# Fitting a helical minibinder to the sheet face of a DUF3168 protein

An exposed β-sheet poses a mixed chemical problem. Its nonpolar side chains lie among charged and polar ones, so a binder that covers the former must also accommodate the latter, which are costly to take out of water. The target here, a DUF3168 domain-containing protein from Hyphomicrobiales, presents such a surface, with valines, prolines and tryptophans among arginines and acidic residues.

Target sequence: MAQKAVIDAVADRLAAYWTLCPVWEANTVTQPPADGSGYLEIQYPVTNSQQISIGAPGQNWLRDEGVIRAVFHIESGTGLSVASTWSDTFAALFRLKQFDGVQTWAPSSPAVDDDNDNGNYFVVSVAVPYWFDYLG

Starting binder, 87 residues: SNGLSRSEQYERDQVNMAMMMLSFARDYMRNGNPDERLSDRDYDRMWDDAVRRTGGRVPMSKREFKEFMREMVESQRERMLERARRQ

Computed backbone of the complex, before any changes:
């Protein structure tokens, strides 16, 4: 799971620039759309922390390394062009960016998740590696 | 999350590759010489290592991988050079 500062930075960036569908963060009280319309789920599956400088206690730089995973739930029957549009748009927002102390790297190619097709959604996912540096 | 569905396997493959790319960038930060660019052969070796470590479960093409790794390494190289100039 990511630090709050990372979760907030990603949420703020999406609030500023993402307009294609509602955003739902995993493990929140926010519910997916009740009408079954498409939505973007954000997950933080892994974070590792390491020291990247040497100094006095409280003066050491630490780096979180982790993944922002975007899961696009796209209404069944709306075609692959929606999946490509959403995943390409997300990738462009997060490819090699710096914002609020977060450094993002190259997003993965979109992956279709055919196991989660419950008849209502076509599911596609993208993973974005990130660093977050902080003084510890 | 007991047992792995195909969905969970895809998630694992995506996450593993992302963390591996971070580890390659970290290795460059620790051991690289920012005065010299990595060669195309260096990126080929990174790809071969990624294929070996994942058992061939790499969720991108070799061309995409090398392009993205070059961008990550070159971005880090520029930061290392800029930091050295400020000192």

The binder lays helix 1 across the target's strands, while helix 3 mostly meets the neighboring loops. None of these binders has been made or assayed, and all structures and binding effects are predictions. Each trial makes one edit to the template, meaning the best design so far.

## 1. Met72 to Gln

Changing Met72 to Gln in binder helix 3 is predicted to be neutral. Methionine rests against target Trp105, and glutamine keeps that contact while also reaching Ala106. Elsewhere, binder Gln76 gains contact with the same tryptophan, but helix 1 loses some packing and binder Arg83 approaches the like charge of target Arg63. These gains and losses may cancel. The template keeps Met72.

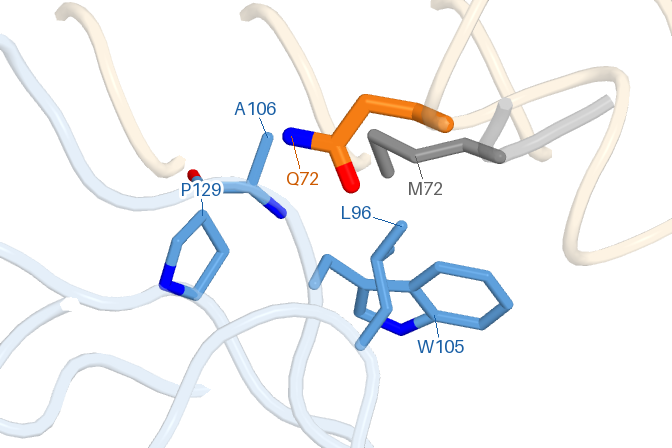
Met72 to Gln, with the old side chain in gray, the new one in orange, and target Leu96, Trp105, Ala106 and Pro129 in blue. These views use one predicted model apiece and draw its polar contacts as dashes; some don't hold up in repeat predictions, and the text doesn't count them.

## 2. Arg26 to Leu

Arg26 to Leu, in helix 1, is predicted to diminish binding greatly. The arginine lies against target Gln50 and Glu65 and forms a salt bridge with the glutamate. With leucine, the model cannot place the binder reliably, so there are no new contacts to read. Leaving Glu65 without its positive partner is a plausible cause, and the edit is dropped.

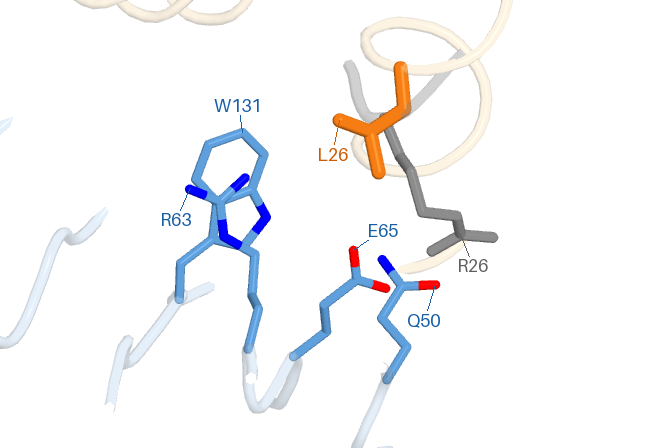
Arg26 to Leu, with the variant overlaid on the earlier design's pose, beside target Gln50, Arg63, Glu65 and Trp131.

## 3. Arg26 to His

With Arg26 changed to His, the design is far less likely to bind, by the model. Again no dependable arrangement of the complex emerges. Histidine is polar, but it is shorter than arginine and mostly uncharged at neutral pH. Polarity alone seems a poor substitute for a charge that reaches target Glu65, and Arg26 stays.

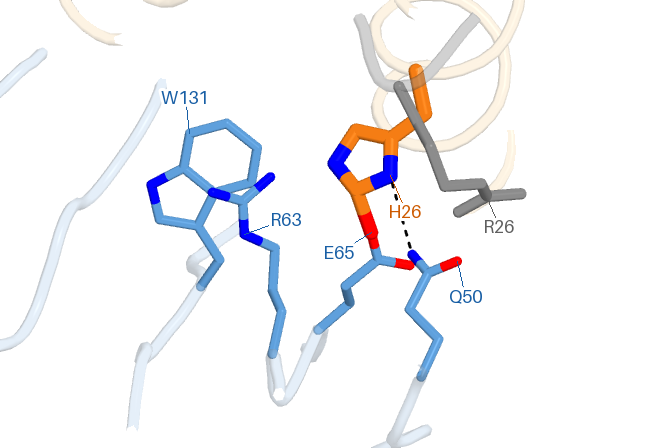
Arg26 to His, shown with target Gln50, Arg63, Glu65 and Trp131.

## 4. Ala25 to Val

Ala25 to Val, in helix 1, is predicted to boost binding. Alanine touches only target Trp131, whereas valine meets both Trp131 and Trp105. Its extra methyl groups probably fill space beside these rings and shield more nonpolar surface from water.

The surroundings adjust too. Binder Met19, Met29 and Met72 gain contacts with target Asn48, Trp131 and Ala106, respectively, while binder Ser75 and Gln76 lose their contacts with the tryptophans. Val25 enters the template.

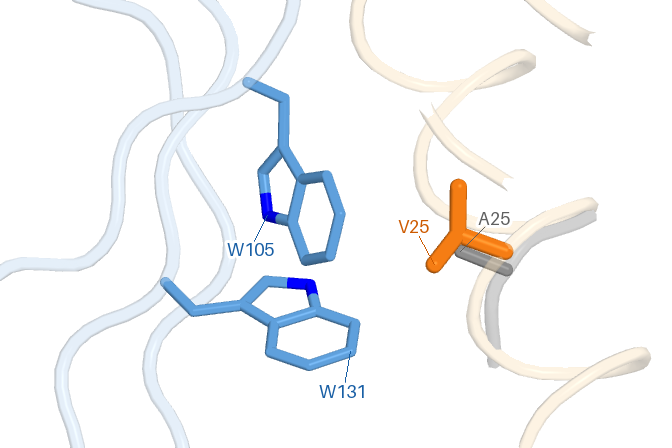
Ala25 to Val, next to target Trp105 and Trp131.

## 5. Leu22 to Gly

The edit Leu22 to Gly is predicted to be strongly deleterious. This leucine sits a turn from Val25 on helix 1, nestled among target Glu65, Trp105, Pro129 and Trp131. The glycine variant has no trustworthy modelled complex. Removing the side chain would leave a hollow in the interface, and glycine's flexibility may also loosen the helix. The template retains leucine.

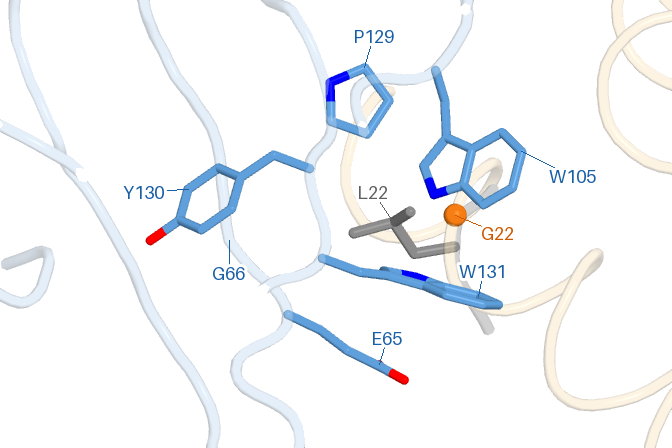
Leu22 to Gly among target Glu65, Gly66, Trp105, Pro129, Tyr130 and Trp131.

## 6. Ser75 to Met

In helix 3, Ser75 to Met is predicted to diminish binding. Serine contacts target Leu96, and methionine keeps that contact and extends to Trp105. The contacts do not explain the decline, which shows that touching more of the target does not guarantee a better prediction. Ser75 remains.

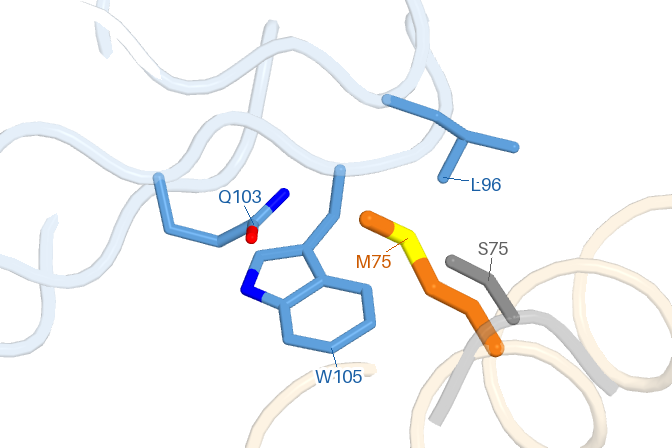
Ser75 to Met, with target Leu96, Gln103 and Trp105.

## 7. Arg26 to Ile

Changing Arg26 to Ile makes the design less likely to bind, by the model. Isoleucine lies against target Glu65 and Trp131 but cannot form arginine's salt bridge, and binder Met19 loses touch with target Asn48.

Leucine, histidine and isoleucine all fall short here, which supports a role for the charge pair with Glu65. This decline is milder than the earlier ones, but the template now includes Val25, so the difference cannot be assigned to isoleucine alone. Arginine is kept.

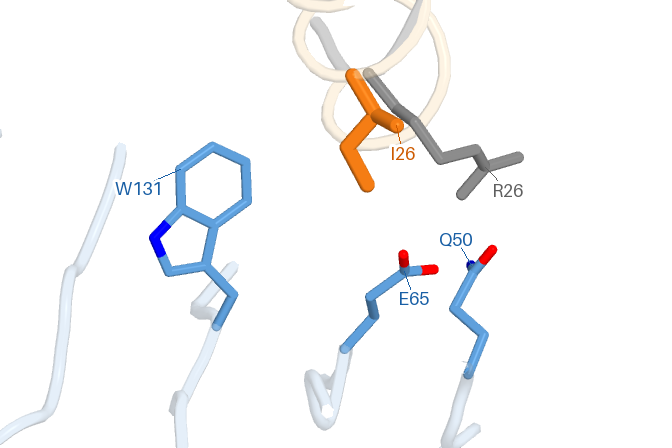
Arg26 to Ile, near target Gln50, Glu65 and Trp131.

## 8. Glu11 to Met

Glu11 to Met, early in helix 1, is predicted to be deleterious. Glutamate both rests against target Arg69 and pairs with its charge, while methionine preserves only the packing. Farther away, binder Arg30 loses its hydrogen bond to target Gln50, and binder Phe68 parts from target Ala106. Any of these losses could contribute. The template is unchanged.

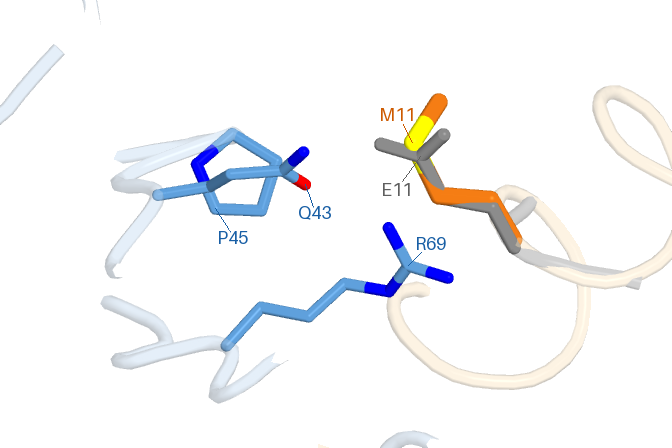
Glu11 to Met, with target Gln43, Pro45 and Arg69.

## 9. Met29 to Glu

Toward the other end of helix 1, Met29 to Glu is predicted to be beneficial. Methionine leans on target Trp131. Glutamate maintains that contact and adds a salt bridge to target Arg63. It seems well suited to this boundary between aromatic and charged surface, since its methylene groups can lie on a ring while its carboxylate meets an arginine.

Binder Leu22 also gains contact with target Tyr130, although binder Arg6 loses a backbone hydrogen bond to target Asp115. The template now carries Val25 and Glu29.

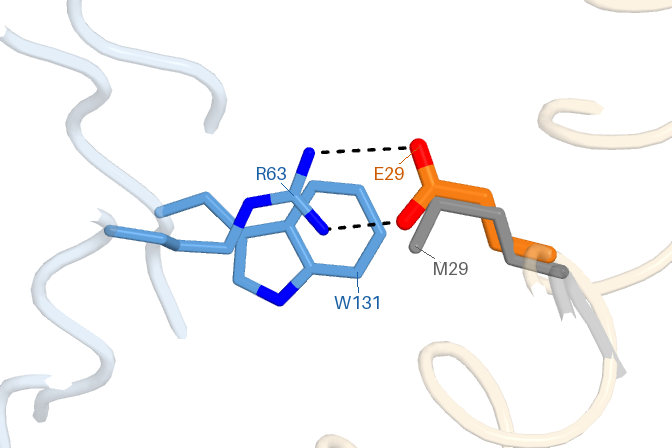
Met29 to Glu, beside target Arg63 and Trp131.

## 10. Leu22 to His

By the model, Leu22 to His leaves the design much less likely to bind. Leucine is now surrounded by target Glu65, Trp105, Pro129, Tyr130 and Trp131, and with histidine the binder's position becomes uncertain. A flat, polar ring probably fits this largely nonpolar patch badly. Together with the glycine result, this suggests that the position needs both bulk and hydrophobic character. Leu22 stays.

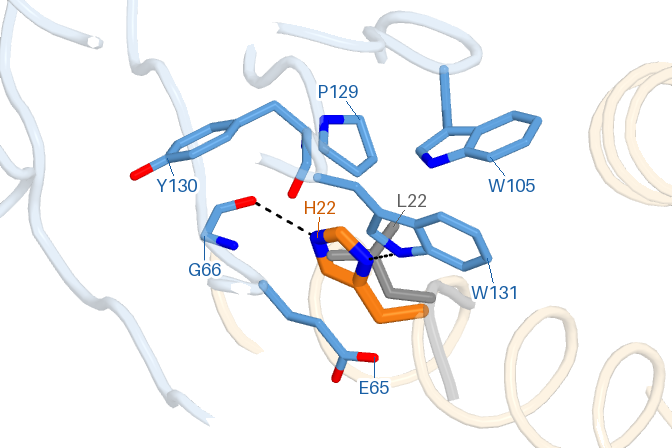
Leu22 to His among target Glu65, Gly66, Trp105, Pro129, Tyr130 and Trp131.

## 11. Val15 to Tyr

Val15 to Tyr, in helix 1, is predicted to diminish binding sharply. Valine sits on target Pro45 and Val46, and tyrosine touches both as well as Val67. The contacts alone do not account for so large a drop. One possibility is that the bulky ring is hard to accommodate where the helix runs close to the sheet. The template keeps valine.

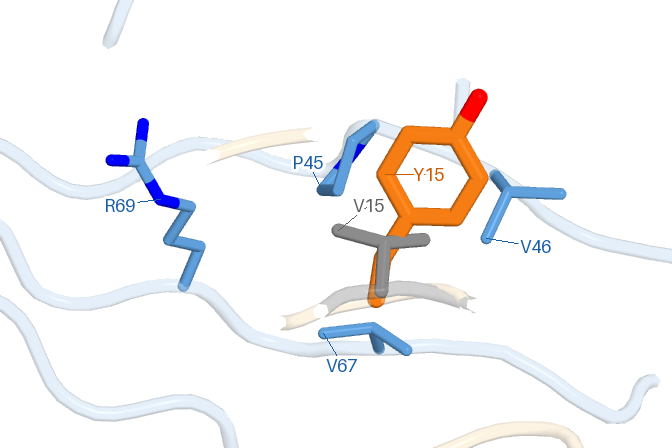
Val15 to Tyr, with target Pro45, Val46, Val67 and Arg69.

## 12. Glu11 to Met

Made on the template that contains Glu29, Glu11 to Met is predicted to be neutral. As in trial 8, methionine stays against target Arg69 without the salt bridge. This time the accompanying loss is the contact between binder Leu22 and target Trp131. Since the same bridge disappears in both trials, its loss cannot by itself explain the earlier decline, and its value appears to depend on context. Glu11 is retained.

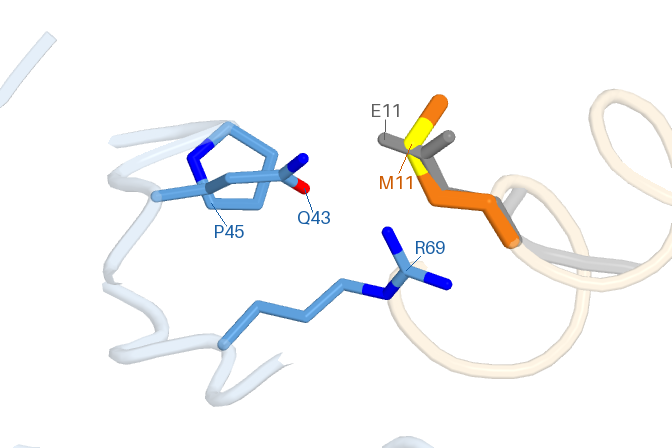
Glu11 to Met, alongside target Gln43, Pro45 and Arg69.

## 13. Met19 to Arg

The helix 1 edit Met19 to Arg is predicted to be deleterious. Methionine spreads across target Val46, Asn48, Glu65, Gly66 and Val67. Arginine retains only Val46 and forms no salt bridge with Glu65, so a nearby opposite charge is no assurance of pairing.

Some contacts appear elsewhere, including binder Ala18 with target Val67, while binder Leu22 loses target Tyr130. The gains apparently fail to replace methionine's broad coverage of the sheet, and the edit is set aside.

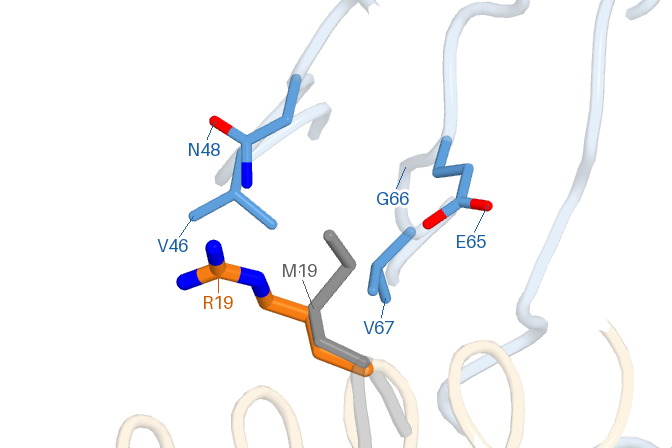
Met19 to Arg, with target Val46, Asn48, Glu65, Gly66 and Val67.

## 14. Arg79 to Met

After Arg79 to Met in helix 3, the design is about as likely to bind as before, by the model. Arginine's hydrogen bond to target Gln103 gives way to methionine packing against target Trp105. The polar and nonpolar contacts may be of similar worth here. Arg79 remains in the template.

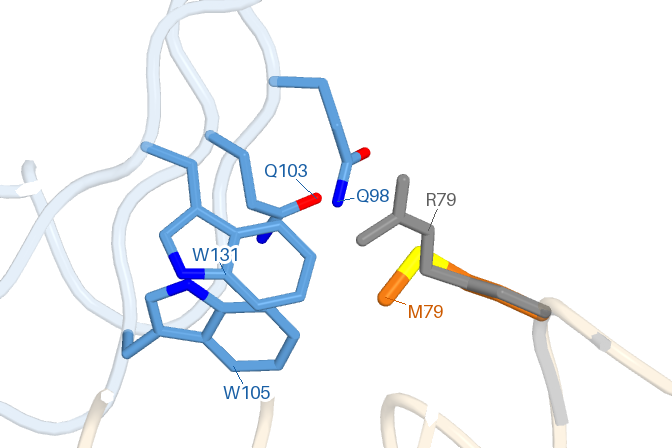
Arg79 to Met, near target Gln98, Gln103, Trp105 and Trp131.

## 15. Arg30 to Lys

Arg30 to Lys, in helix 1, is predicted to leave binding essentially unchanged. Arginine donates a hydrogen bond to target Gln50, whereas lysine keeps the charge but makes no lasting contact with the target. That bond probably contributes little, as is common where water can serve as an alternative partner. The edit is not carried forward.

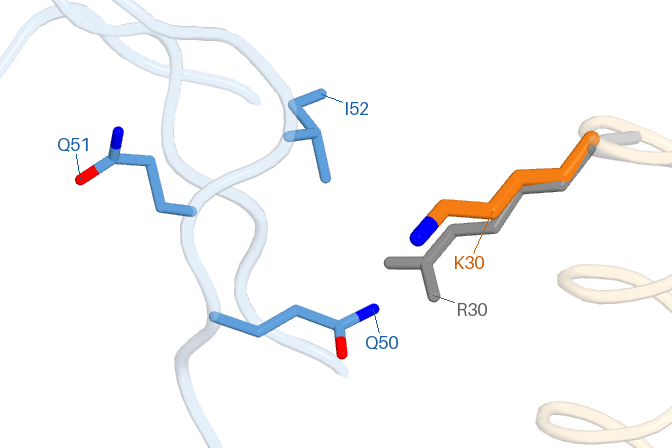
Arg30 to Lys, with target Gln50, Gln51 and Ile52.

## 16. Ser5 to Arg

In the loop before helix 1, Ser5 to Arg is predicted to be neutral. Serine forms a hydrogen bond with target Asp115, which arginine only grazes. The added positive charge finds no steady salt bridge, perhaps because a long side chain near the chain's end remains mobile. The template keeps Ser5.

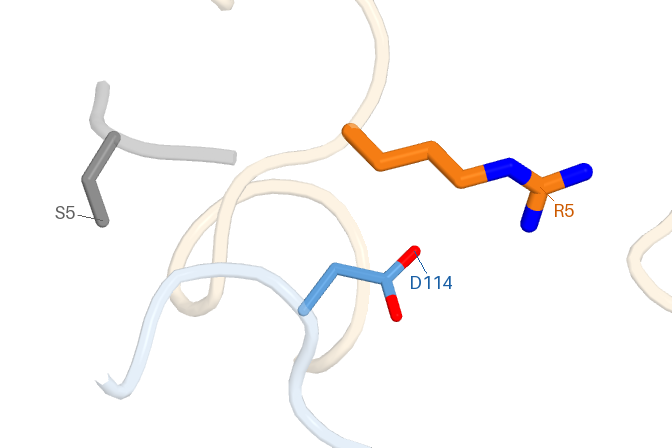
Ser5 to Arg, with the old binder overlaid on the new pose, near target Asp114.

## 17. Tyr10 to Ile

Tyr10 to Ile, in helix 1, is predicted to boost binding. Tyrosine touches target Asp113 in the starting design but has no persistent target contact in the current template. Isoleucine settles against Asp113, suggesting that a compact, branched side chain fits this loop better. The improvement comes despite the loss of a hydrogen bond between binder Glu64 and target Ser109. Ile10 joins the template.

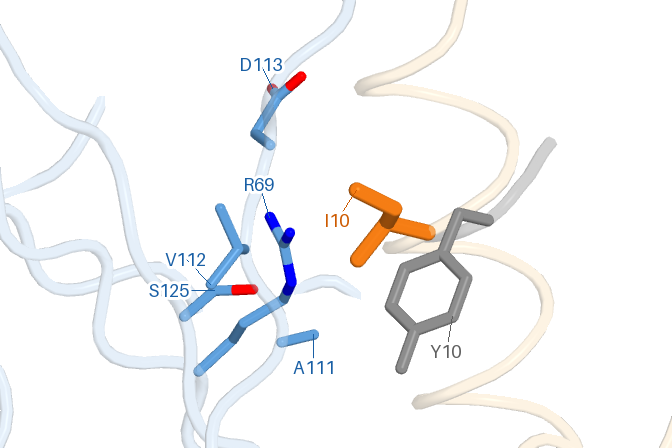
Tyr10 to Ile, with target Arg69, Ala111, Val112, Asp113 and Ser125.

## What the predictions favor for this target

The best design of the series combines Tyr10 to Ile, Ala25 to Val and Met29 to Glu. By the model it is far more likely to bind than the starting design, and its interface is predicted with confidence.

Final sequence: SNGLSRSEQIERDQVNMAMMMLSFVRDYERNGNPDERLSDRDYDRMWDDAVRRTGGRVPMSKREFKEFMREMVESQRERMLERARRQ

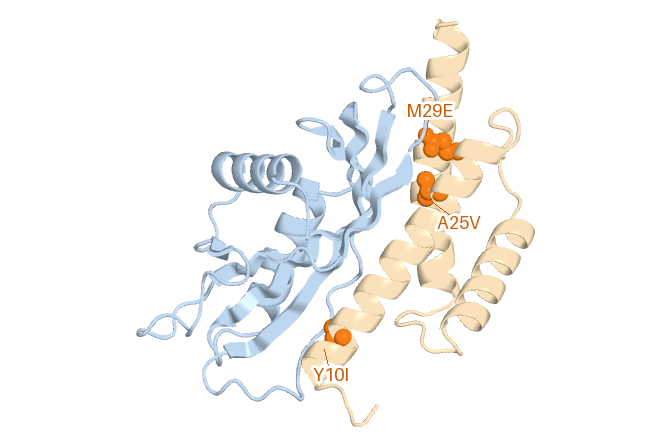
The final complex, with the target in pale blue, the binder in pale orange, and side chains that differ from the start as orange spheres.

The predictions favor a nonpolar stripe on helix 1 with side chains sized to the surface. Binder Val15 sits on target Pro45 and Val46, and the flexible Met19 covers the adjoining strands. Binder Leu22 and Val25 meet target Trp105 and Trp131, while the compact Ile10 rests on target Asp113.

Around that stripe, they favor matched charges: a long positive side chain at binder position 26 for target Glu65, and glutamate at position 29 for target Arg63. Binder Glu11 pairs with target Arg69, though its benefit varies with the template. Binder Gln14 hydrogen-bonds to target Arg69 and Ser125, and binder Glu71 pairs with target Arg95, but no trial tests either position. Binder positions 5, 30, 72 and 79 tolerate the replacements tried.

The predictions disfavor glycine or histidine at binder position 22, tyrosine at 15, arginine at 19, methionine at 75, and uncharged replacements for Arg26. Added contact is not enough in these models, and a side chain seems to help when its size, shape and charge suit the patch of target it faces.